Q: The target is an archaeal recombinase domain-containing protein: MPLARWNVTSSVSKLGWLYTFDRYGWDVDEDNNFVENEKEQYWIEYIKVRHHENGISISQIARELNTWGVPTKRGKKWSHKQVSRILKTIH

The starting nanobody, numbered sequentially along its chain, is: QVQLAESGGGLVQPGGSLRLSCSASGGDFDFPRMGWYRQAPGKQRELVASIFSFRRDYTNYADSVKGRFTISRDNVEKRVYLEMNNLKPEDTAVYYCNAKDTDGDYWGQGTQVTVSS

This is the structural model for those sequences.
Amino acid sequence: MPLARWNVTSSVSKLGWLYTFDRYGWDVDEDNNFVENEKEQYWIEYIKVRHHENGISISQIARELNTWGVPTKRGKKWSHKQVSRILKTIH
Amino acid sequence: QVQLAESGGGLVQPGGSLRLSCSASGGDFDFPRMGWYRQAPGKQRELVASIFSFRRDYTNYADSVKGRFTISRDNVEKRVYLEMNNLKPEDTAVYYCNAKDTDGDYWGQGTQVTVSS
């Protein structure tokens, strides 16, 4: 996925819950543009390749990430559900 | 069984440089993640640098060493390195090489680094 930018302020200002956008792999810069989080994009690639190319189970991938102390977007541990969500999301 | 061994420690003056090396034996050198930790007297062991080698290397550093230390990995020679530049007295510690995966947590015996006038 190439780097993508779009302004979130004008399009979501009346929908305050959209400002809580918490998409793993992305940050919001000081101009309210979405920018890729390089560290998180590395782990998105890891998750997708491990599962789709190496055939590693979702549960095992979660265990690997937690073993290495790789945090989720909110600084928490990975679960089966969270890894599954990465696999289902276009990044 | 994998065994890790560190070398390259020693006594240096402030502002000096050292290069630590970690070699692995007794098994395959196929850990996706390897790291360097340090422990100063009376303190808990802390992460200094880590390297993840999956398609491309991703490195991570403690804030206190960013810009001064560089971790690197040589999969042919089966070694991990820590280049330490502009050393400070607070860098004085025993440095440990670590490899960790879901099957085990492997540590070397450590190498002493002392930065003193």
């Amino acid at each position: 996925m190439p780097l993508a930018r779009w302004n979130v302020t004008s399009s979501v200002s009346k929908l305050g819950w959209l400002y809580t956008f918490d998409r793993y792999g992305w940050d919001v810069d000081e101009d309210n543009n979405f920018v890729e989080n390089e560290k998180e994009q590395y782990w998105i690639e890891y998750i997708k390749v491990r599962h789709h190319e190496n055939g590693i189970s979702i549960s095992q991938i979660a265990r690997e990430l937690n073993t290495w102390g790789v945090p989720t977007k909110r600084g928490k541990k990975w679960s089966h559900k969270q890894v599954s969500r990465i696999l289902k999301t276009i990044h | 069984q994998v065994q890790l061994a560190e070398s390259g420690g020693g006594l240096v003056q402030p502002g000096g440089s050292l290069r630590l090396s970690c070699s692995a034996s007794g098994g395959d050198f196929d850990f996706p993640r390897m790291g360097w930790y340090r422990q100063a007297p009376g303190k808990q062991r802390e992460l200094v640098a880590s390297i993840f080698s999956f398609r491309r290397d991703y490195t991570n550093y403690a804030d206190s060493v960013k810009g001064r230390f560089t971790i690197s990995r040589d999969n042919v020679e089966k070694r991990v390195y820590l280049e330490m530049n502009n050393l400070k007295p607070e860098d004085t510690a025993v440095y440990y090489c670590n490899a960790k995966d879901t099957d085990g947590d492997y540590w070397g015996q450590g190498t002493q680094v002392t930065v003193s006038s």

A: Every structure and binding outcome here comes from prediction, not measurement.

Q: What's the binder change D101→S likely to do to binding?

A: Likely nothing. Either side chain at this CDR3 position only grazes target T67 and W68, though neighbouring binder K100 stops resting against T67. The starting design remains the template, meaning the best design so far.

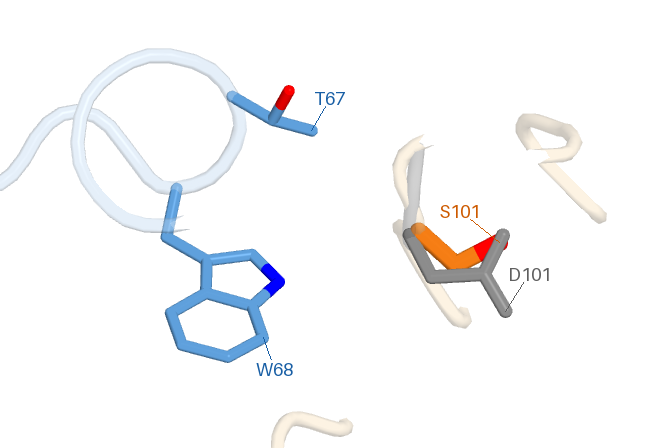
D101→S beside target T67 and W68, with the old side chain gray, the new one orange and target residues blue. Throughout, dashed lines are the polar contacts of just the one model drawn; the description keeps to bonds found in a majority of the models.

Q: Would you keep the R56→T variant or drop it?

A: Drop it; predicted binding suffers. Threonine preserves this CDR2 position's backbone hydrogen bond to target Y42, but seems too short to lie against that tyrosine as arginine does.

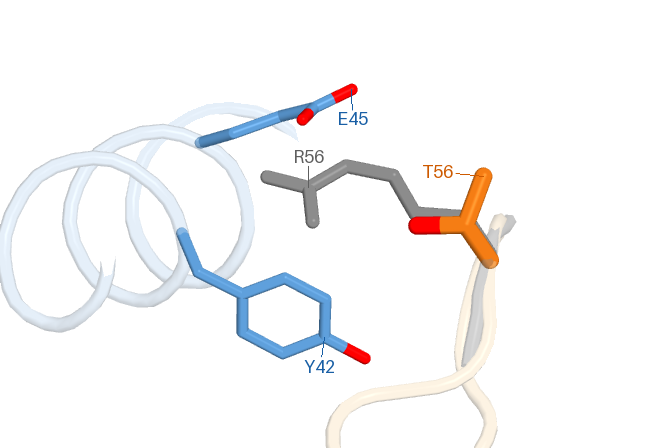
R56→T with target Y42 and E45.

Q: Estimate whether S53→I + R56→Q + Y58→H improves, impairs or maintains binding.

A: Likely impairs it severely, with no reliable bound arrangement. All three original CDR2 residues touch target Y42, S53 only lightly, and binder Y58 also meets target K39. Disturbing that cluster may be responsible, but no single change can be blamed.

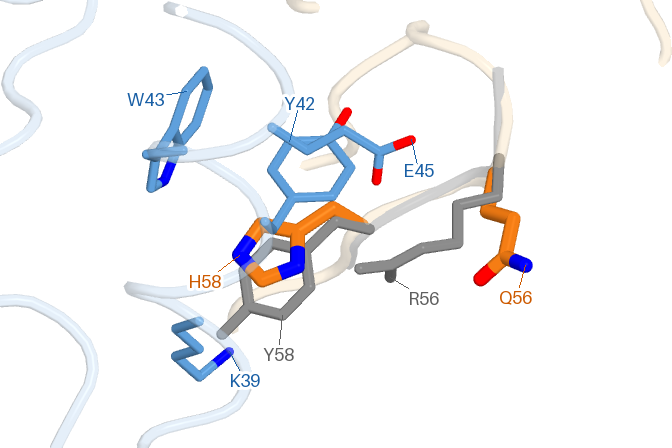
Y58→H and R56→Q with target K39, Y42, W43 and E45.

Q: Does R33→Q + F54→Y + R55→E favour binding or disfavour it?

A: It strongly disfavours predicted binding, and the nanobody cannot be placed with confidence. In the template, binder R33 meets target W68, binder F54 meets target Y46, V49 and R50, and binder R55 forms salt bridges with target E45 and E53. Glutamate could repel that acidic pair, though the other changes may contribute.

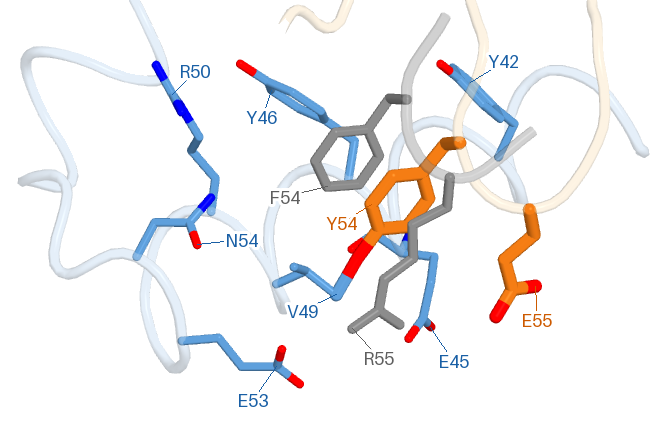
F54→Y and R55→E with target E45, Y46, V49, R50 and E53.

Q: Is F52→L predicted to improve on the template?

A: No, it is a large setback, with no dependable pose. F52 in CDR2 nestles against target Y42, W43 and W68. Leucine is hydrophobic too, but lacks the flat ring that probably suits these aromatic neighbours.

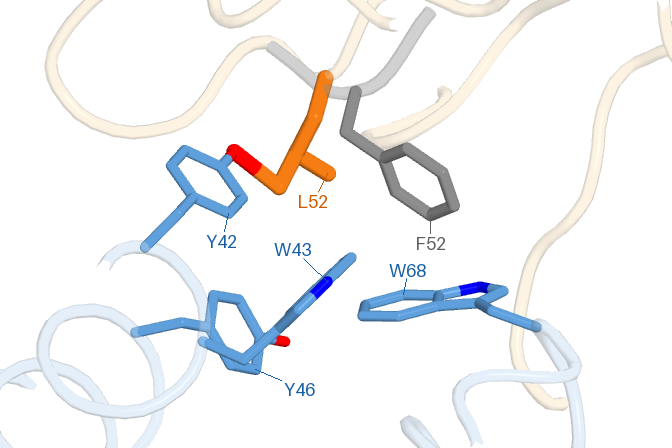
F52→L among target Y42, W43, Y46 and W68.

Q: Does R33→I + F52→V + K100→W undermine what the template does well?

A: Yes, predicted binding falls sharply, and no convincing complex emerges. The original residues, one from each CDR, all contact target W68. Small, branched valine probably cannot replace the phenylalanine ring, but its effect is not isolated.

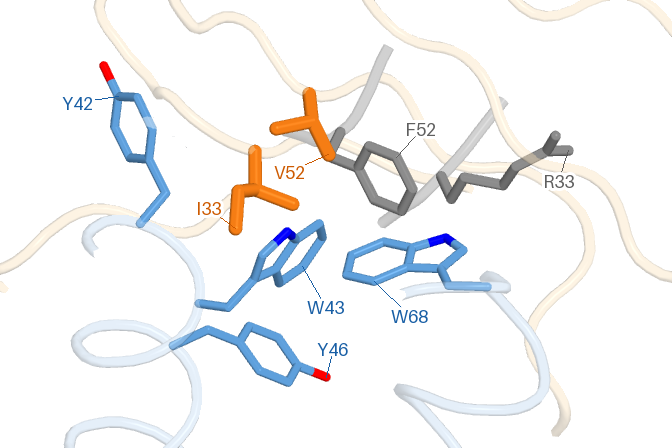
F52→V and R33→I with target Y42, W43, Y46 and W68.

Q: What's F52→M likely to do to binding?

A: Likely diminish it. Methionine retains the backbone hydrogen bond to target Y42 and still contacts Y42, W43 and W68. Those unchanged partners don't explain the loss; a flexible chain may simply fit less snugly than a ring.

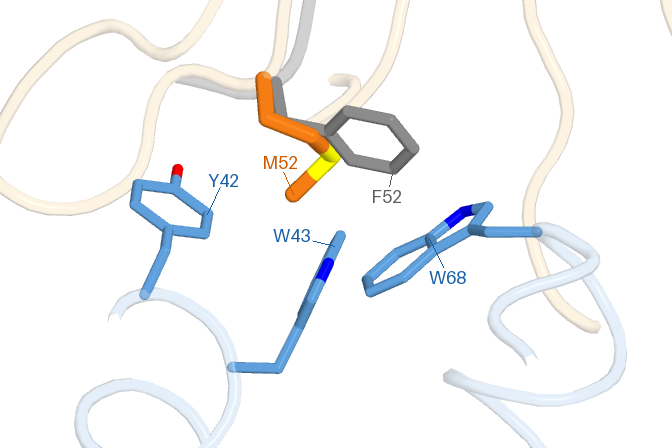
F52→M among target Y42, W43 and W68.

Q: Would you keep or drop R33→G?

A: Keep it; predicted binding improves, making this the template. This CDR1 position gives up its contact with target W68, and CDR3 rearranges. Binder K100 leaves target T67 to lean on W68, binder D101 takes over its backbone hydrogen bond to W68, and binder T102 leaves target R63. Arginine may be an awkward fit here.

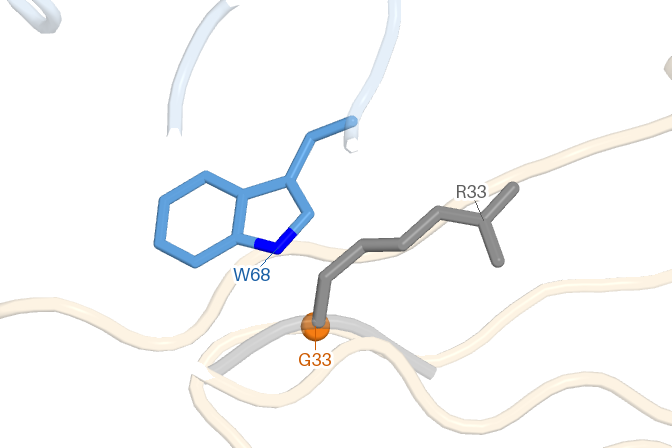
R33→G beside target W68.

Q: Do you expect G33→Y + D101→E + D105→S to improve, impair or maintain binding?

A: It likely impairs binding greatly. The tyrosine reaches target W68, the glutamate keeps the backbone bond there, and binder T102 gains hydrogen bonds to target E64 and T67. The serine loses only glancing contacts, so the interface doesn't explain the decline.

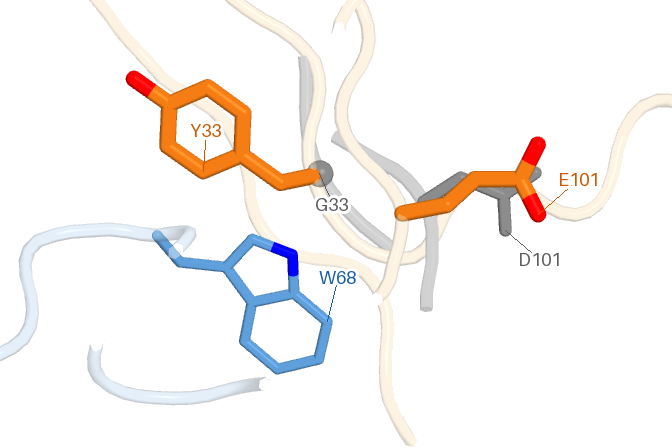
D101→E and G33→Y beside target W68.

Q: Does F31→W favour binding or disfavour it?

A: It is predicted to disfavour it strongly. Neither ring at this CDR1 position steadily touches the target, so the effect is probably indirect. Several CDR3 contacts revert to their starting pattern, and binder D101 loses its backbone bond to target W68.

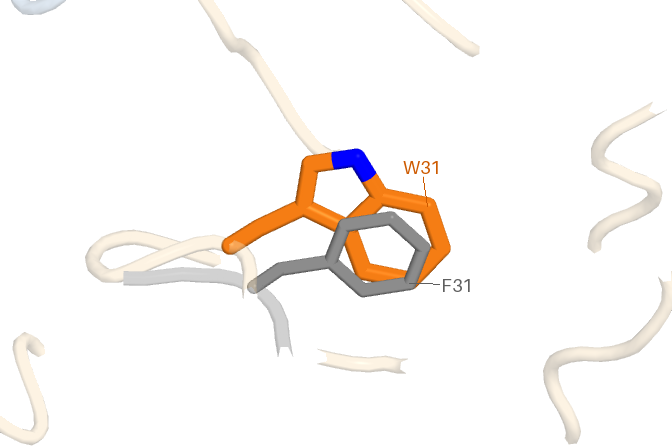
F31→W, with no target residue near enough to draw.

Q: Is R55→S predicted to be an improvement on the template?

A: No, it is a setback. Arginine in CDR2 pairs with both target E45 and E53 and lies against V49. Short, neutral serine offers only a hydrogen bond to E45, suggesting that reach and charge matter.

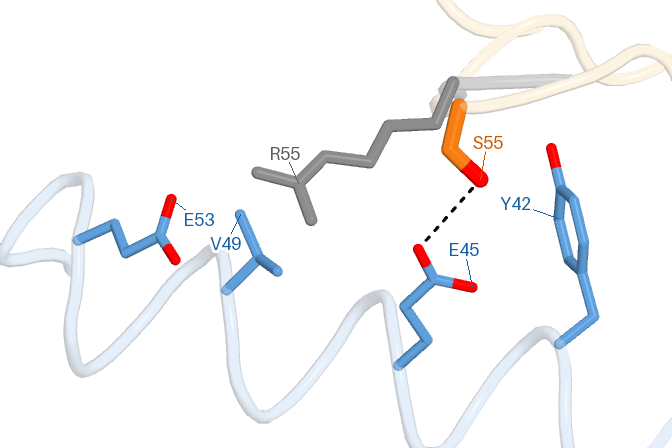
R55→S with target Y42, E45, V49 and E53.

Q: Does P32→L + Y58→N undermine the template?

A: No, it builds on it in the predictions, and both changes carry forward. The leucine only brushes target W68, where proline sits closer. The asparagine stays against target Y42 and trades packing for a hydrogen bond with K39.

Binder F31, F52 and T59 gain contacts with target R50, Y46 and K39 respectively, perhaps outweighing CDR3's lost contacts with W68. Neither change earns the credit alone.

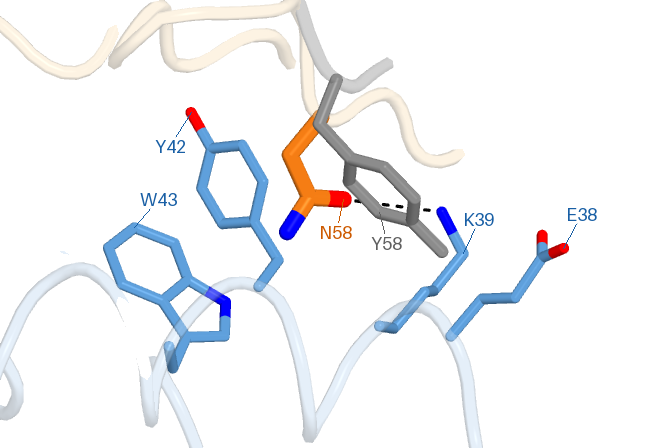
Y58→N with target E38, K39, Y42 and W43.

Q: What's D101→E likely to do to binding?

A: Likely diminish it. Both acidic side chains merely skim target T67 and W68, so the contacts offer no explanation.

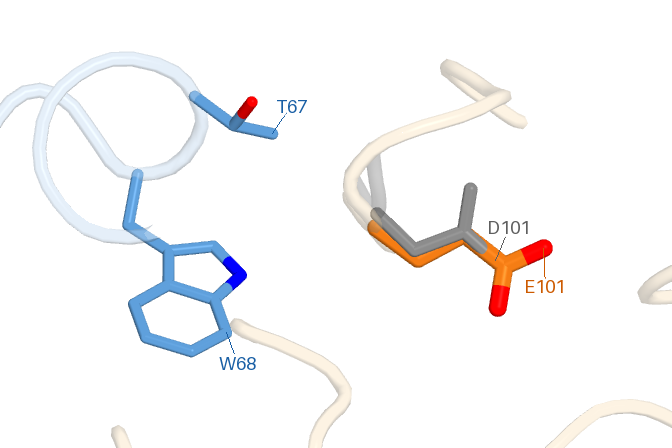
D101→E beside target T67 and W68.

Q: Would you keep the F54→L variant or drop it?

A: Drop it; predicted binding suffers badly, leaving the pose uncertain. F54 in CDR2 spreads across target Y42, E45, Y46 and V49, a helical surface that the smaller leucine probably covers less well.

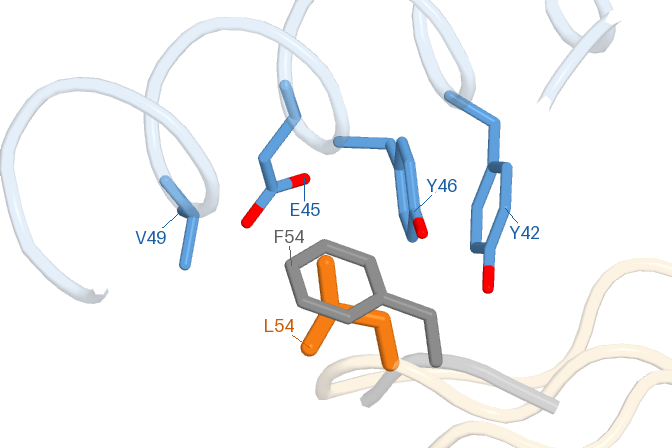
F54→L with target Y42, E45, Y46 and V49.

Q: Estimate whether G33→Y + N58→Y + D101→E improves, impairs or maintains binding.

A: Likely improves it, and all three enter the template. Binder Y33 lies against target W43 and W68, where glycine hardly touches. Restored binder Y58 meets target K39, Y42 and W43, hydrogen-bonding to W43, while binder N60 replaces N58 and T59 in bonding to K39. Binder E101 stays peripheral.

The added aromatic contact plausibly helps. This design differs from the earlier G33→Y + D101→E + D105→S variant only in having L32 and D105, so context appears to matter greatly.

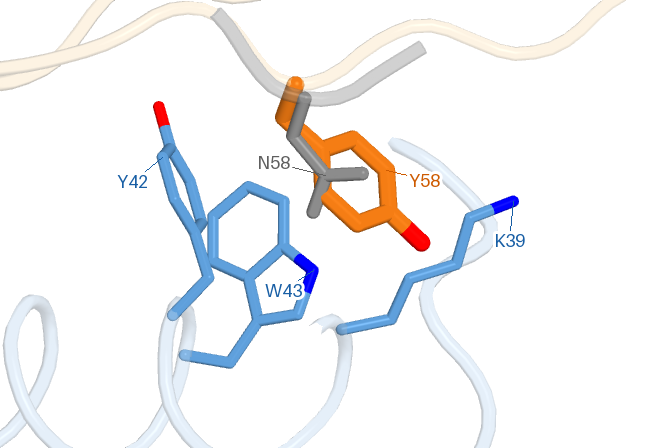
N58→Y with target K39, Y42 and W43.

Q: Does F52→V + K100→R + T102→D favour binding or disfavour it?

A: It heavily disfavours modelled binding, and no trustworthy pose remains. In the template, binder K100 and T102 together contact target R63, E64, T67 and W68. Either change could hurt, but the result also matches every other loss of the binder's F52 ring.

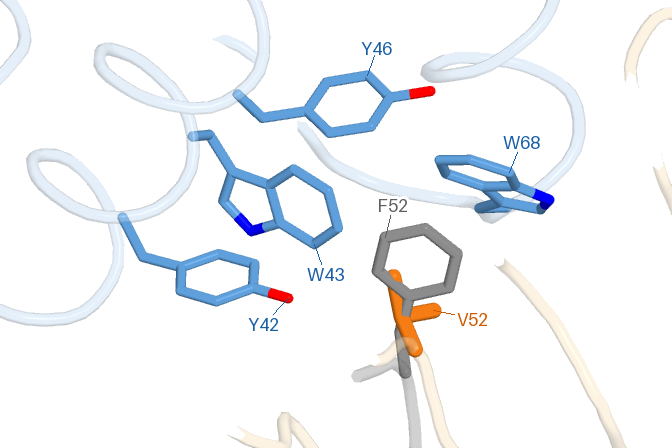
F52→V among target Y42, W43, Y46 and W68.

Q: Is Y33→H + S53→G + R55→T predicted to improve on the template?

A: No, it falls far behind. Histidine keeps target W68 but loses W43, and glycine, like serine, just grazes target Y42. Threonine hydrogen-bonds to target E45 but forfeits arginine's salt bridges and V49 contact. Shorter reach at both 33 and 55 in the binder may contribute.

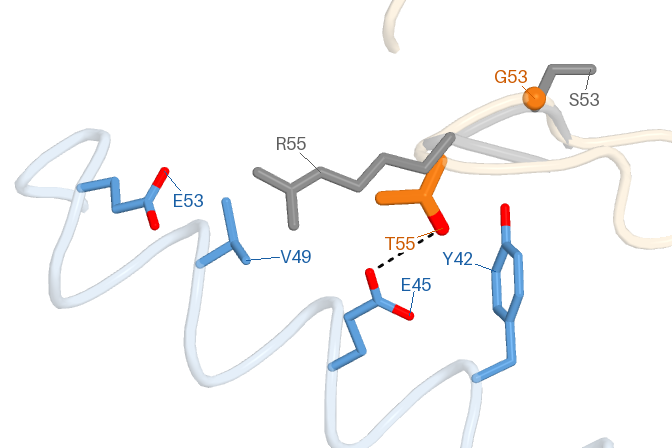
R55→T and S53→G with target Y42, E45, V49 and E53.

Q: Does R55→K + T102→D undermine what the template does well?

A: Yes, expected binding drops steeply. Lysine keeps the salt bridge to target E45 but misses E53 and V49. The new aspartate pairs with target R63 while binder D103 loses that same pairing. Charge alone may not replace arginine, though the two effects aren't separated.

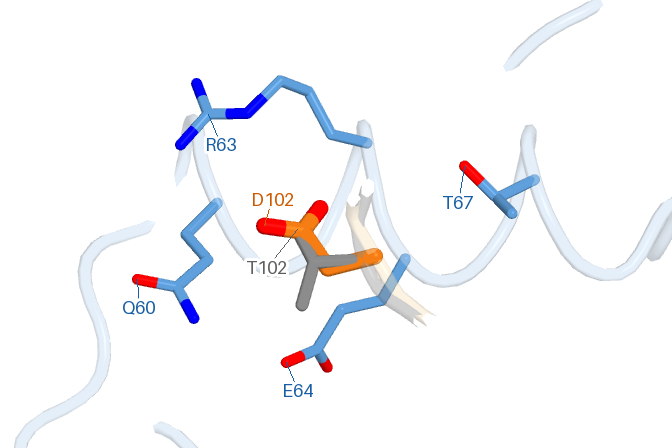
T102→D with target Q60, R63, E64 and T67.

Q: What's F31→W + F54→L likely to do to binding?

A: Likely diminish it. Tryptophan adds target N54 to its Y46 and R50 contacts, leucine keeps phenylalanine's partners, and binder T102 gains hydrogen bonds to target Q60 and E64. These contacts don't account for the loss, but each change also fares poorly alone on an earlier template.

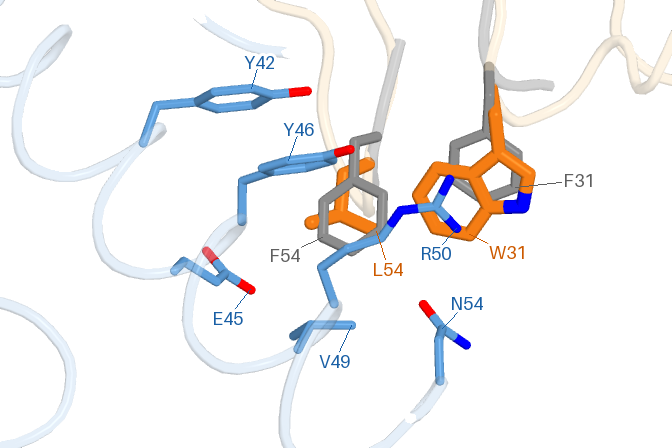
F54→L and F31→W with target E45, Y46, V49, R50 and N54.

Q: Which design is best overall?

A: The template from the G33→Y + N58→Y + D101→E step. Its net changes are P32→L + R33→Y + D101→E, and it is predicted to bind far better than the start, with a confidently modelled interface.

Its sequence is: QVQLAESGGGLVQPGGSLRLSCSASGGDFDFLYMGWYRQAPGKQRELVASIFSFRRDYTNYADSVKGRFTISRDNVEKRVYLEMNNLKPEDTAVYYCNAKETDGDYWGQGTQVTVSS

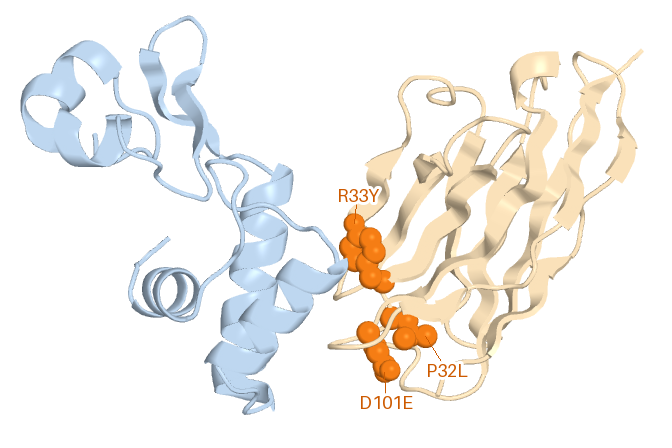
The final complex, with the target pale blue, the binder pale orange and side chains differing from the start as orange spheres.

Q: What does this target want from a binder?

A: The predictions favour aromatic rings against its helices, flanked by complementary charges. CDR2 carries the core: binder F52 among target Y42, W43, Y46 and W68, and binder F54 over target E45, Y46 and V49. Arginine suits binder position 55, spanning target E45 and E53, and position 56, reaching target Y42 and E45.

With L32 present, binder tyrosines at 33 and 58 are favoured around target W43, with binder F31 against target Y46 and R50. In CDR3, K100 and T102 cover target R63, E64, T67 and W68, while acidic binder D103 pairs with R63.

The predictions argue against non-aromatic replacements for binder F52 or F54, short side chains at 55 or 56, and tryptophan at 31. Extra contacts alone do not ensure better predicted binding, so judge changes at binder positions 33 and 101 together with their surroundings.